# Nanobody substitutions against an ESAT-6-like protein

The target, an ESAT-6-like protein from Carbonactinospora thermoautotrophica: MSGPAIIDVDFALMQQGVDAIKNTGKVMYEQLSQIKKDVQRLRGVWEGEASDAFDQRWQDVEKYAESAILNLARLGEILGNAKEIFNTAEQQNLQMLG

The starting nanobody: QVQLVESGGGLVQAGGSLTLSCVASGRRDSRYDMGWFRQAPGKEREFVAAIQVLIDVTNYADSVKGRFTISRDDAKNTVYLQMNSLKPEETAVYYCAAGGGLRVSPNPGKYDYWGQGTQVTVSS

The predicted pose of the binder on its target:
Amino acid sequence: MSGPAIIDVDFALMQQGVDAIKNTGKVMYEQLSQIKKDVQRLRGVWEGEASDAFDQRWQDVEKYAESAILNLARLGEILGNAKEIFNTAEQQNLQMLG
Amino acid sequence: QVQLVESGGGLVQAGGSLTLSCVASGRRDSRYDMGWFRQAPGKEREFVAAIQVLIDVTNYADSVKGRFTISRDDAKNTVYLQMNSLKPEETAVYYCAAGGGLRVSPNPGKYDYWGQGTQVTVSS
Repeated sequence: MSGPAIIDVDFALMQQGVDAIKNTGKVMYEQLSQIKKDVQRLRGVWEGEASDAFDQRWQDVEKYAESAILNLARLGEILGNAKEIFNTAEQQNLQMLG
Repeated sequence: QVQLVESGGGLVQAGGSLTLSCVASGRRDSRYDMGWFRQAPGKEREFVAAIQVLIDVTNYADSVKGRFTISRDDAKNTVYLQMNSLKPEETAVYYCAAGGGLRVSPNPGKYDYWGQGTQVTVSS
């Protein structure tokens, strides 16, 4: 179970975190996709300089939202990779006992 | 920076099934968005399916929904396209594509890396 200097790792909790991050990213993506559809519908009936200003701001918002979702998803990958690193180290320790 | 190698193409009778594979290597953050496109002789390249591999969001062309399934196996750095109930008009070279985005986009311009293609021929 433990030895000197071993970090206590709860793999189930780490996996739960990975899954939660992934699911949250997927929900954020789906909501952003729905907003994009609504914006496209709005643009089909809206004209003038105010609509051009809205387009510029929407492009900025879309870019930042996508970056946030991607960074969140990458955090989930980092956590999943960290989990696998700890699991590999634990398997090597078990092999040394055998 | 990213290399993509397709396999699994071949000759199949109409109504049959094939599974295509795309093995990816290289920079991880340039292949989060993986897709399949196809091009028949004399036609434009056509979107088939895409997957965002971090969050498993998928997108399918209307013409293949319900018959084709895109999936992934991260341990093998591989994306699959399972093609069922194949039709003769689906005869084409199938290309794997990769990008670092989030969009599962039907637009080929959103993908920076492409494989060499694998031929799928569906006989009547």

The site is a helical surface where the target's Tyr29, Ile69, Leu70 and Ala73 offer nonpolar contact among charged residues, including Lys22, Glu66, Arg74 and Glu77. The nanobody reaches it with all three binding loops, CDR1, CDR2 and CDR3. Residues are numbered sequentially along each chain, not by an antibody scheme.

All structures and outcomes here are a model's predictions, plausible but untested by experiment. Each trial alters the baseline, meaning the best design so far.

## Trial 1: Ile55→Val

Ile55→Val in CDR2 ranks worse than the starting design. The isoleucine rests against the target's Gly25 and Tyr29, whereas the valine variant has no reliable placement. Glycine leaves a hollow on a helix surface, and valine may be too short to fill it.

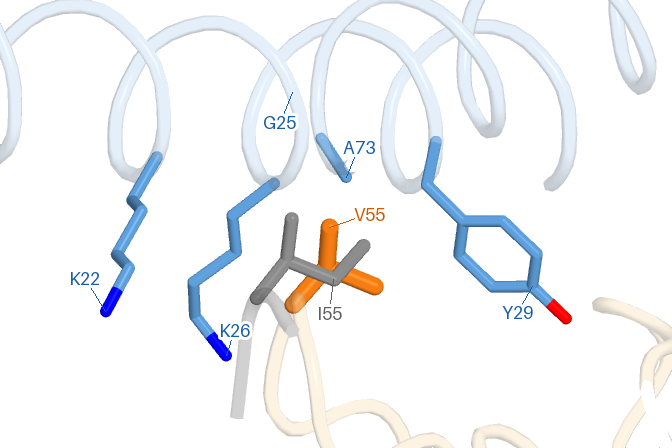
Ile55→Val near target Gly25, Lys26 and Tyr29, with the old side chain gray, the new one orange and target residues blue. In every panel, a dashed line is a polar contact in that particular model; the description keeps to bonds found in a majority of the models.

## Trial 2: Tyr32→Leu

With Tyr32→Leu in CDR1, the modelled interaction gets weaker. The tyrosine lies against the target's Leu70 and Arg74 and hydrogen-bonds to Glu77. The variant's position is uncertain, but leucine has neither the broad ring nor the hydroxyl, so either loss could matter.

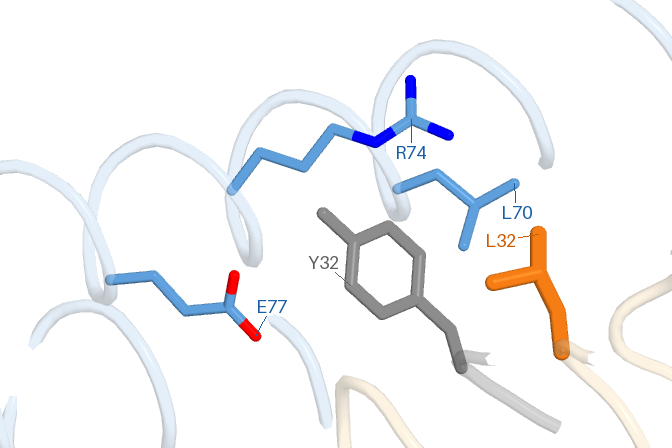
Tyr32→Leu beside target Leu70, Arg74 and Glu77.

## Trial 3: Leu102→Tyr

Leu102→Tyr in CDR3 underperforms in silico. Leucine nestles among the target's Tyr29, Glu66 and Ile69, and with tyrosine the model finds no convincing arrangement. A long, rigid ring may fit this space poorly.

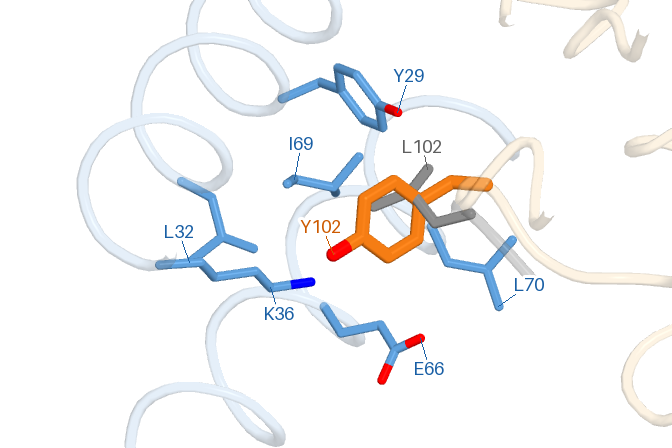
Leu102→Tyr among target Tyr29, Glu66, Ile69 and Leu70.

## Trial 4: Leu54→Ser and Leu102→Val

Together, Leu54→Ser and Leu102→Val rank far worse. In CDR2, Leu54 covers the target's Ala73, Arg74 and Glu77, whose charged side chains also have nonpolar stems. Both substitutions remove hydrophobic bulk from the interface, which may explain why no dependable complex emerges, though their effects cannot be separated.

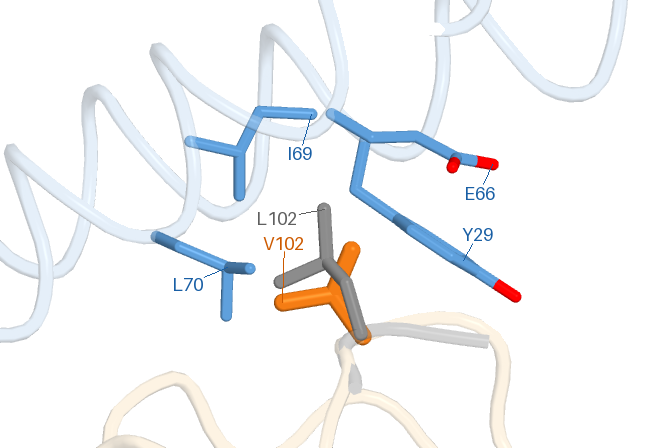
Leu102→Val with target Tyr29, Glu66, Ile69 and Leu70.

## Trial 5: Val57→Ser

The calculation disfavors Val57→Ser in CDR2. Valine touches the target's Lys26 and Tyr29, while the serine variant cannot be placed with confidence. A small polar group is probably a poor partner for a lysine stem and an aromatic ring.

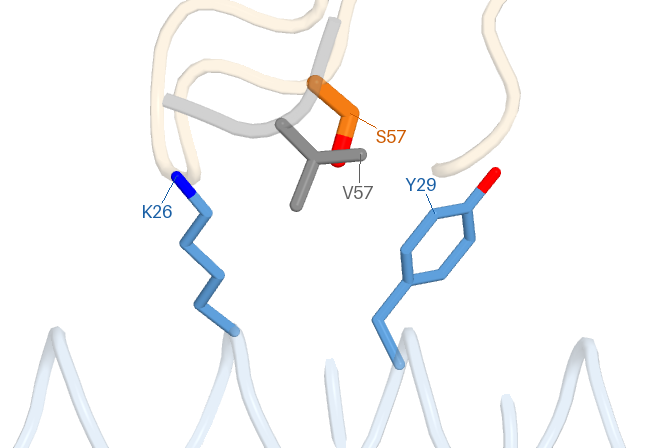
Val57→Ser next to target Lys26 and Tyr29.

## Trial 6: Leu102→Ile and Arg103→Lys

Leu102→Ile with Arg103→Lys is predicted to boost binding, and the pair enters the baseline. Ile102 keeps leucine's contacts with the target's Tyr29, Glu66 and Ile69 and adds Leu70. Lys103 preserves arginine's salt bridge to Glu66 and backbone hydrogen bond to Tyr29. The extra packing is a plausible source of the gain, but neither substitution is tested alone.

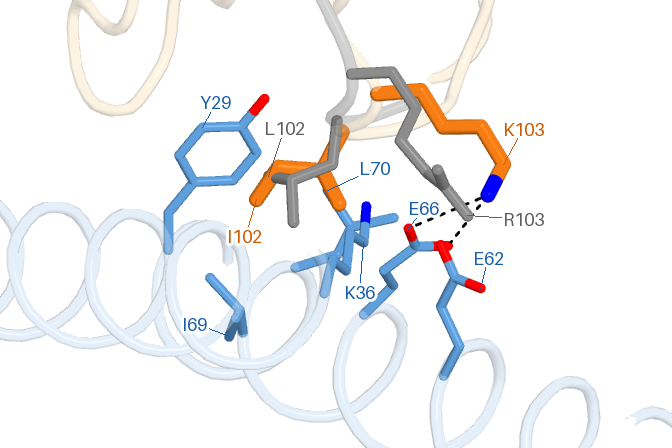
Leu102→Ile and Arg103→Lys near target Tyr29, Glu66, Ile69 and Leu70.

## Trial 7: Lys103→Thr and Val104→Pro

Lys103→Thr with Val104→Pro ranks about level with the baseline and is not kept. Thr103 gives up the salt bridge and backbone hydrogen bond, only grazing the target's Tyr29, Lys36 and Glu66. Pro104, however, settles against Tyr29, which valine hardly reaches. The new packing may offset the lost polar contacts, or those contacts may contribute little.

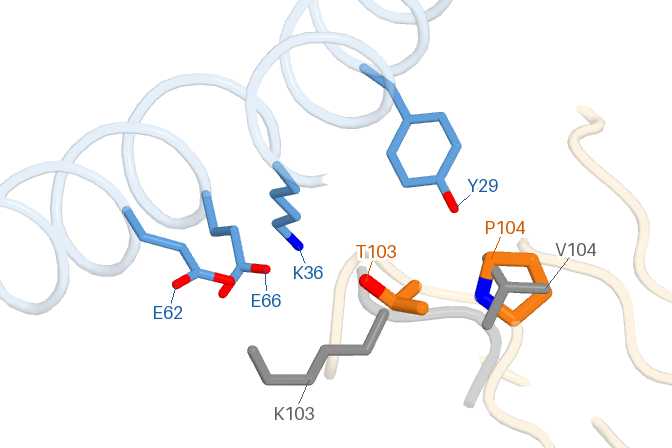
Lys103→Thr and Val104→Pro near target Tyr29, Lys36 and Glu66.

## Trial 8: Ile55→Pro

Ile55→Pro makes the modelled interaction much weaker. In the current baseline, isoleucine meets the target's Gly25 and Lys26, but the proline variant has no trustworthy pose. Like valine, proline has less reach, and its ring may also distort the CDR2 backbone.

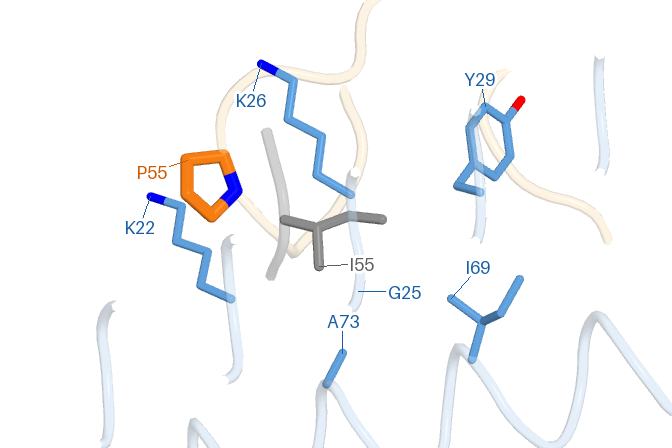
Ile55→Pro, laid onto the earlier design's pose, near target Gly25, Lys26 and Tyr29.

## Trial 9: Asp29→Tyr and Ile102→Arg

The combination of Asp29→Tyr and Ile102→Arg is strongly disfavored. The binder's Asp29, in CDR1, forms a salt bridge with the target's Arg74 that tyrosine cannot make. Arg102 would put a charge where isoleucine packs against Ile69 and Leu70. Either could be responsible, and the variant's placement is unresolved.

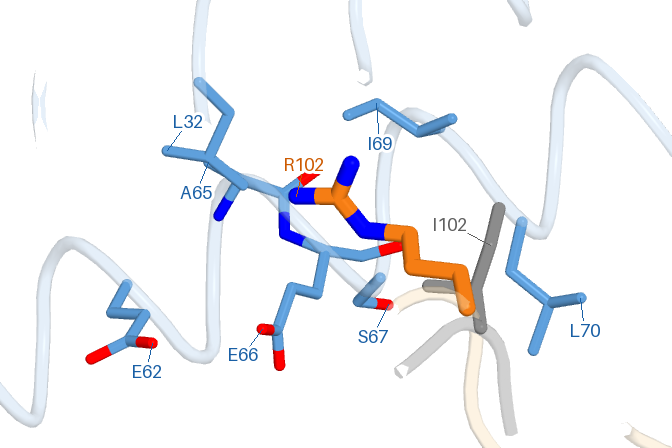
Ile102→Arg, laid onto the earlier design's pose, near target Glu66, Ile69 and Leu70.

## Trial 10: Leu54→Arg and Ile102→Leu

Leu54→Arg with Ile102→Leu is predicted to diminish binding sharply. Arginine would bring a long, positive side chain to leucine's spot on the target's Ala73, close to the like-charged Arg74. The reversion at 102 may also forfeit the Leu70 contact. No clear binding geometry emerges to distinguish these explanations.

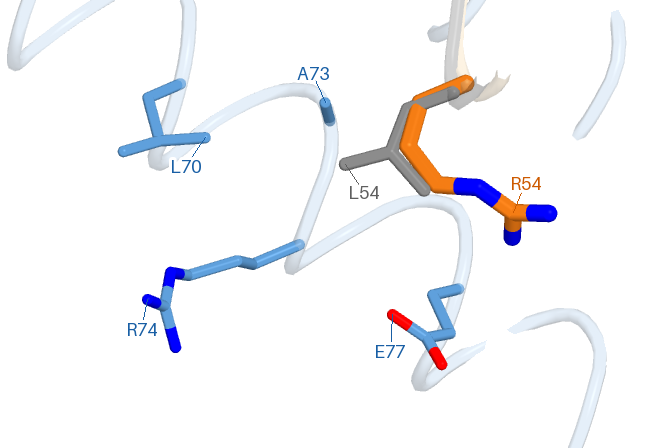
Leu54→Arg beside target Ala73, Arg74 and Glu77.

## Trial 11: Ile55→Phe and Ile102→Thr

Paired, Ile55→Phe and Ile102→Thr underperform badly in silico. Phenylalanine may be too bulky where Ile55 approaches the target's Gly25 and Lys26. Threonine is branched like isoleucine, but offers the Ile69 and Leu70 patch a smaller, more polar surface. The model cannot position this variant reliably, and the loss belongs to the pair.

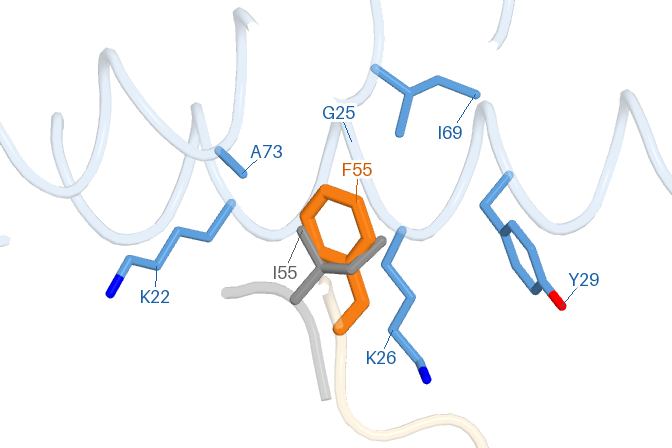
Ile55→Phe near target Gly25, Lys26 and Tyr29.

## Trial 12: Arg28→Gly and Tyr32→Lys

Arg28→Gly and Tyr32→Lys, both in CDR1, together rank much worse. The original residues both engage the target's Glu77, through a salt bridge and a hydrogen bond respectively. Glycine removes the bridge, while lysine would replace the ring beside Arg74 with a like charge. The resulting complex is too uncertain to read.

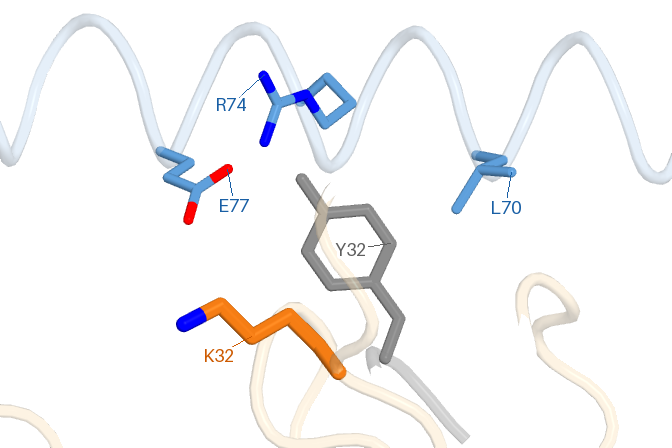
Tyr32→Lys beside target Leu70, Arg74 and Glu77.

## Trial 13: Arg28→Thr

Arg28→Thr leaves predicted binding essentially unchanged, and the baseline keeps arginine. The salt bridge to the target's Glu77 disappears, and threonine only brushes that residue. The bridge therefore seems dispensable, which points toward Tyr32→Lys as the main problem in trial 12, although glycine could have its own effect on the loop.

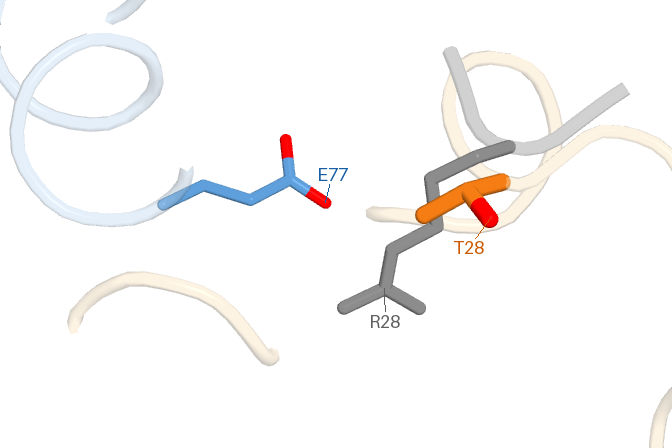
Arg28→Thr with target Glu77.

## Trial 14: Gly101→Asn

The modelled interaction weakens with Gly101→Asn in CDR3. Both residues make only glancing contact with the target's Leu70, and the differences appear in CDR2. Ile55 gains contact with the target's Ala73, while Asp56 loses its packing and salt bridge with Lys22. The added side chain may shift how the nanobody sits.

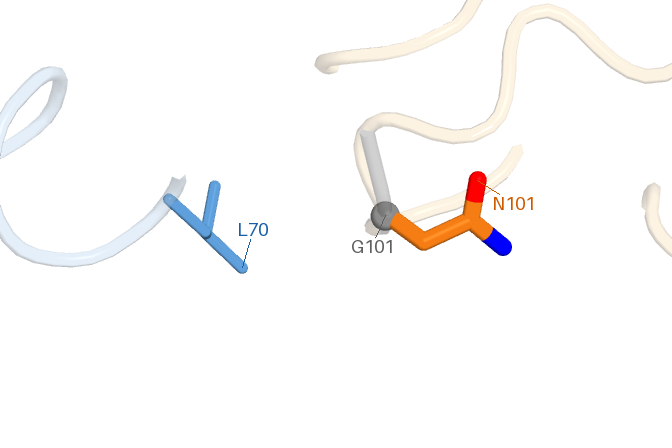
Gly101→Asn near target Leu70.

## Trial 15: Asp33→Ile

Asp33→Ile in CDR1 outperforms the baseline by a wide margin in silico and is carried forward. Neither residue has a lasting contact with the target. In CDR3, Val104 gains a backbone hydrogen bond to the target's Tyr29, and Lys103 comes near the like-charged Lys36. These mixed changes do not explain so large a gain. One possibility is that isoleucine supports the loops from within the nanobody.

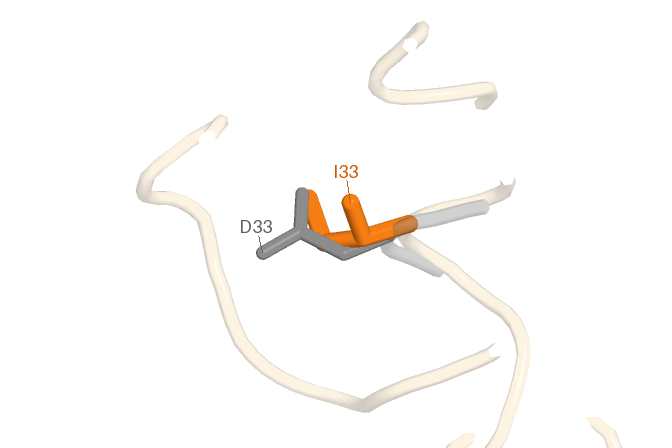
Asp33→Ile, with no target residue close enough to be drawn.

## Trial 16: Arg28→Lys and Asp56→Phe

The calculation heavily disfavors Arg28→Lys with Asp56→Phe. Lys28 retains the salt bridge to the target's Glu77 and adds packing there. Phe56 scarcely reaches Lys22, losing aspartate's packing and salt bridge, while Ile55 picks up Ala73. Since position 28 tolerates threonine, Asp56→Phe is the likelier cause, echoing the loss of the same bridge in trial 14.

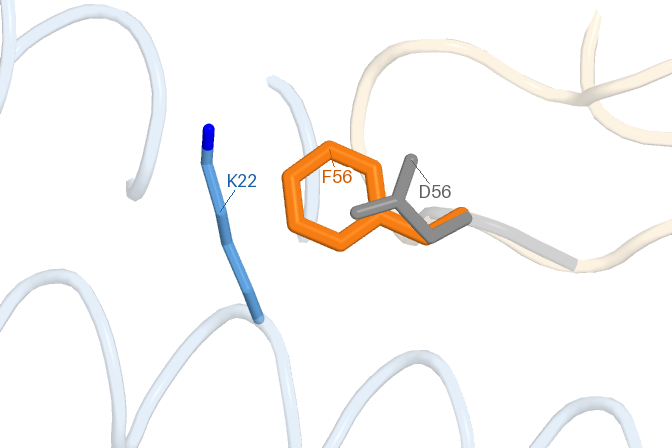
Asp56→Phe near target Lys22.

## Trial 17: Val57→Trp

Val57→Trp ranks far below the baseline. Valine's compact contact with the target's Lys26 and Tyr29 gives way to a complex the model cannot settle on. Tryptophan may simply be too large. Taken with the serine result, this suggests that the position calls for a modest nonpolar side chain.

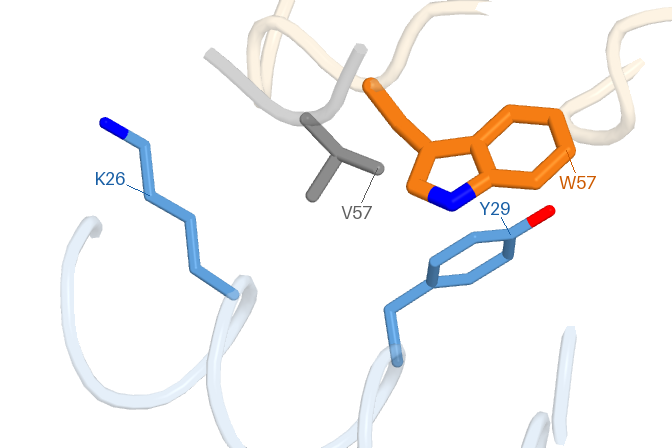
Val57→Trp next to target Lys26 and Tyr29.

## The resulting design

The best design carries Asp33→Ile, Leu102→Ile and Arg103→Lys. It ranks far better than the start, with moderate confidence in its predicted interface.

Its sequence: QVQLVESGGGLVQAGGSLTLSCVASGRRDSRYIMGWFRQAPGKEREFVAAIQVLIDVTNYADSVKGRFTISRDDAKNTVYLQMNSLKPEETAVYYCAAGGGIKVSPNPGKYDYWGQGTQVTVSS

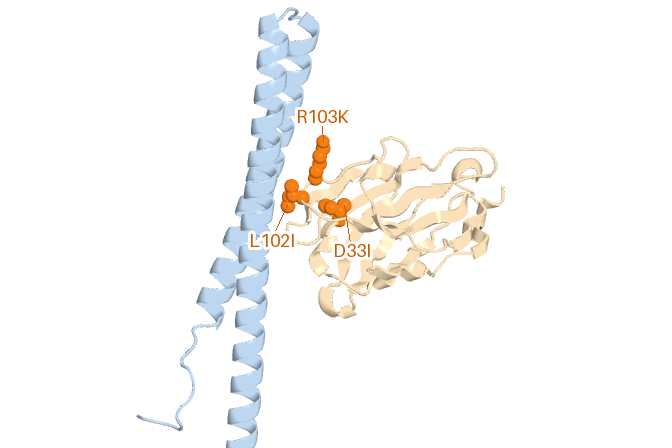
The whole final complex, with the target pale blue, the binder pale orange and side chains that differ from the start as orange spheres.

## What this target wants from a binder

The predictions favor medium-sized hydrophobic side chains at the center of the interface. The binder's Ile55 and Val57 cover the target's surface around Gly25, Lys26 and Tyr29, and both smaller and larger replacements fare worse. Leu54 covers Ala73, and Ile102 spans Tyr29, Glu66, Ile69 and Leu70, though the evidence for these two comes mostly from paired substitutions.

Around that center, the calculation favors Tyr32, with its ring on the target's Leu70 and Arg74 and its hydrogen bond to Glu77, and an acidic residue at 56 facing Lys22. Other salt bridges seem less important: Arg28 can become threonine, and Lys103 ends up simply packing against Glu66. Away from direct contact, isoleucine is strongly preferred to aspartate at 33, and glycine is preferred to asparagine at 101.

The changes to avoid, by these predictions, are bulky aromatics at 55, 57 or 102, polar or charged replacements in the hydrophobic center, loss of the tyrosine at 32, and anything that separates Asp56 from the target's Lys22.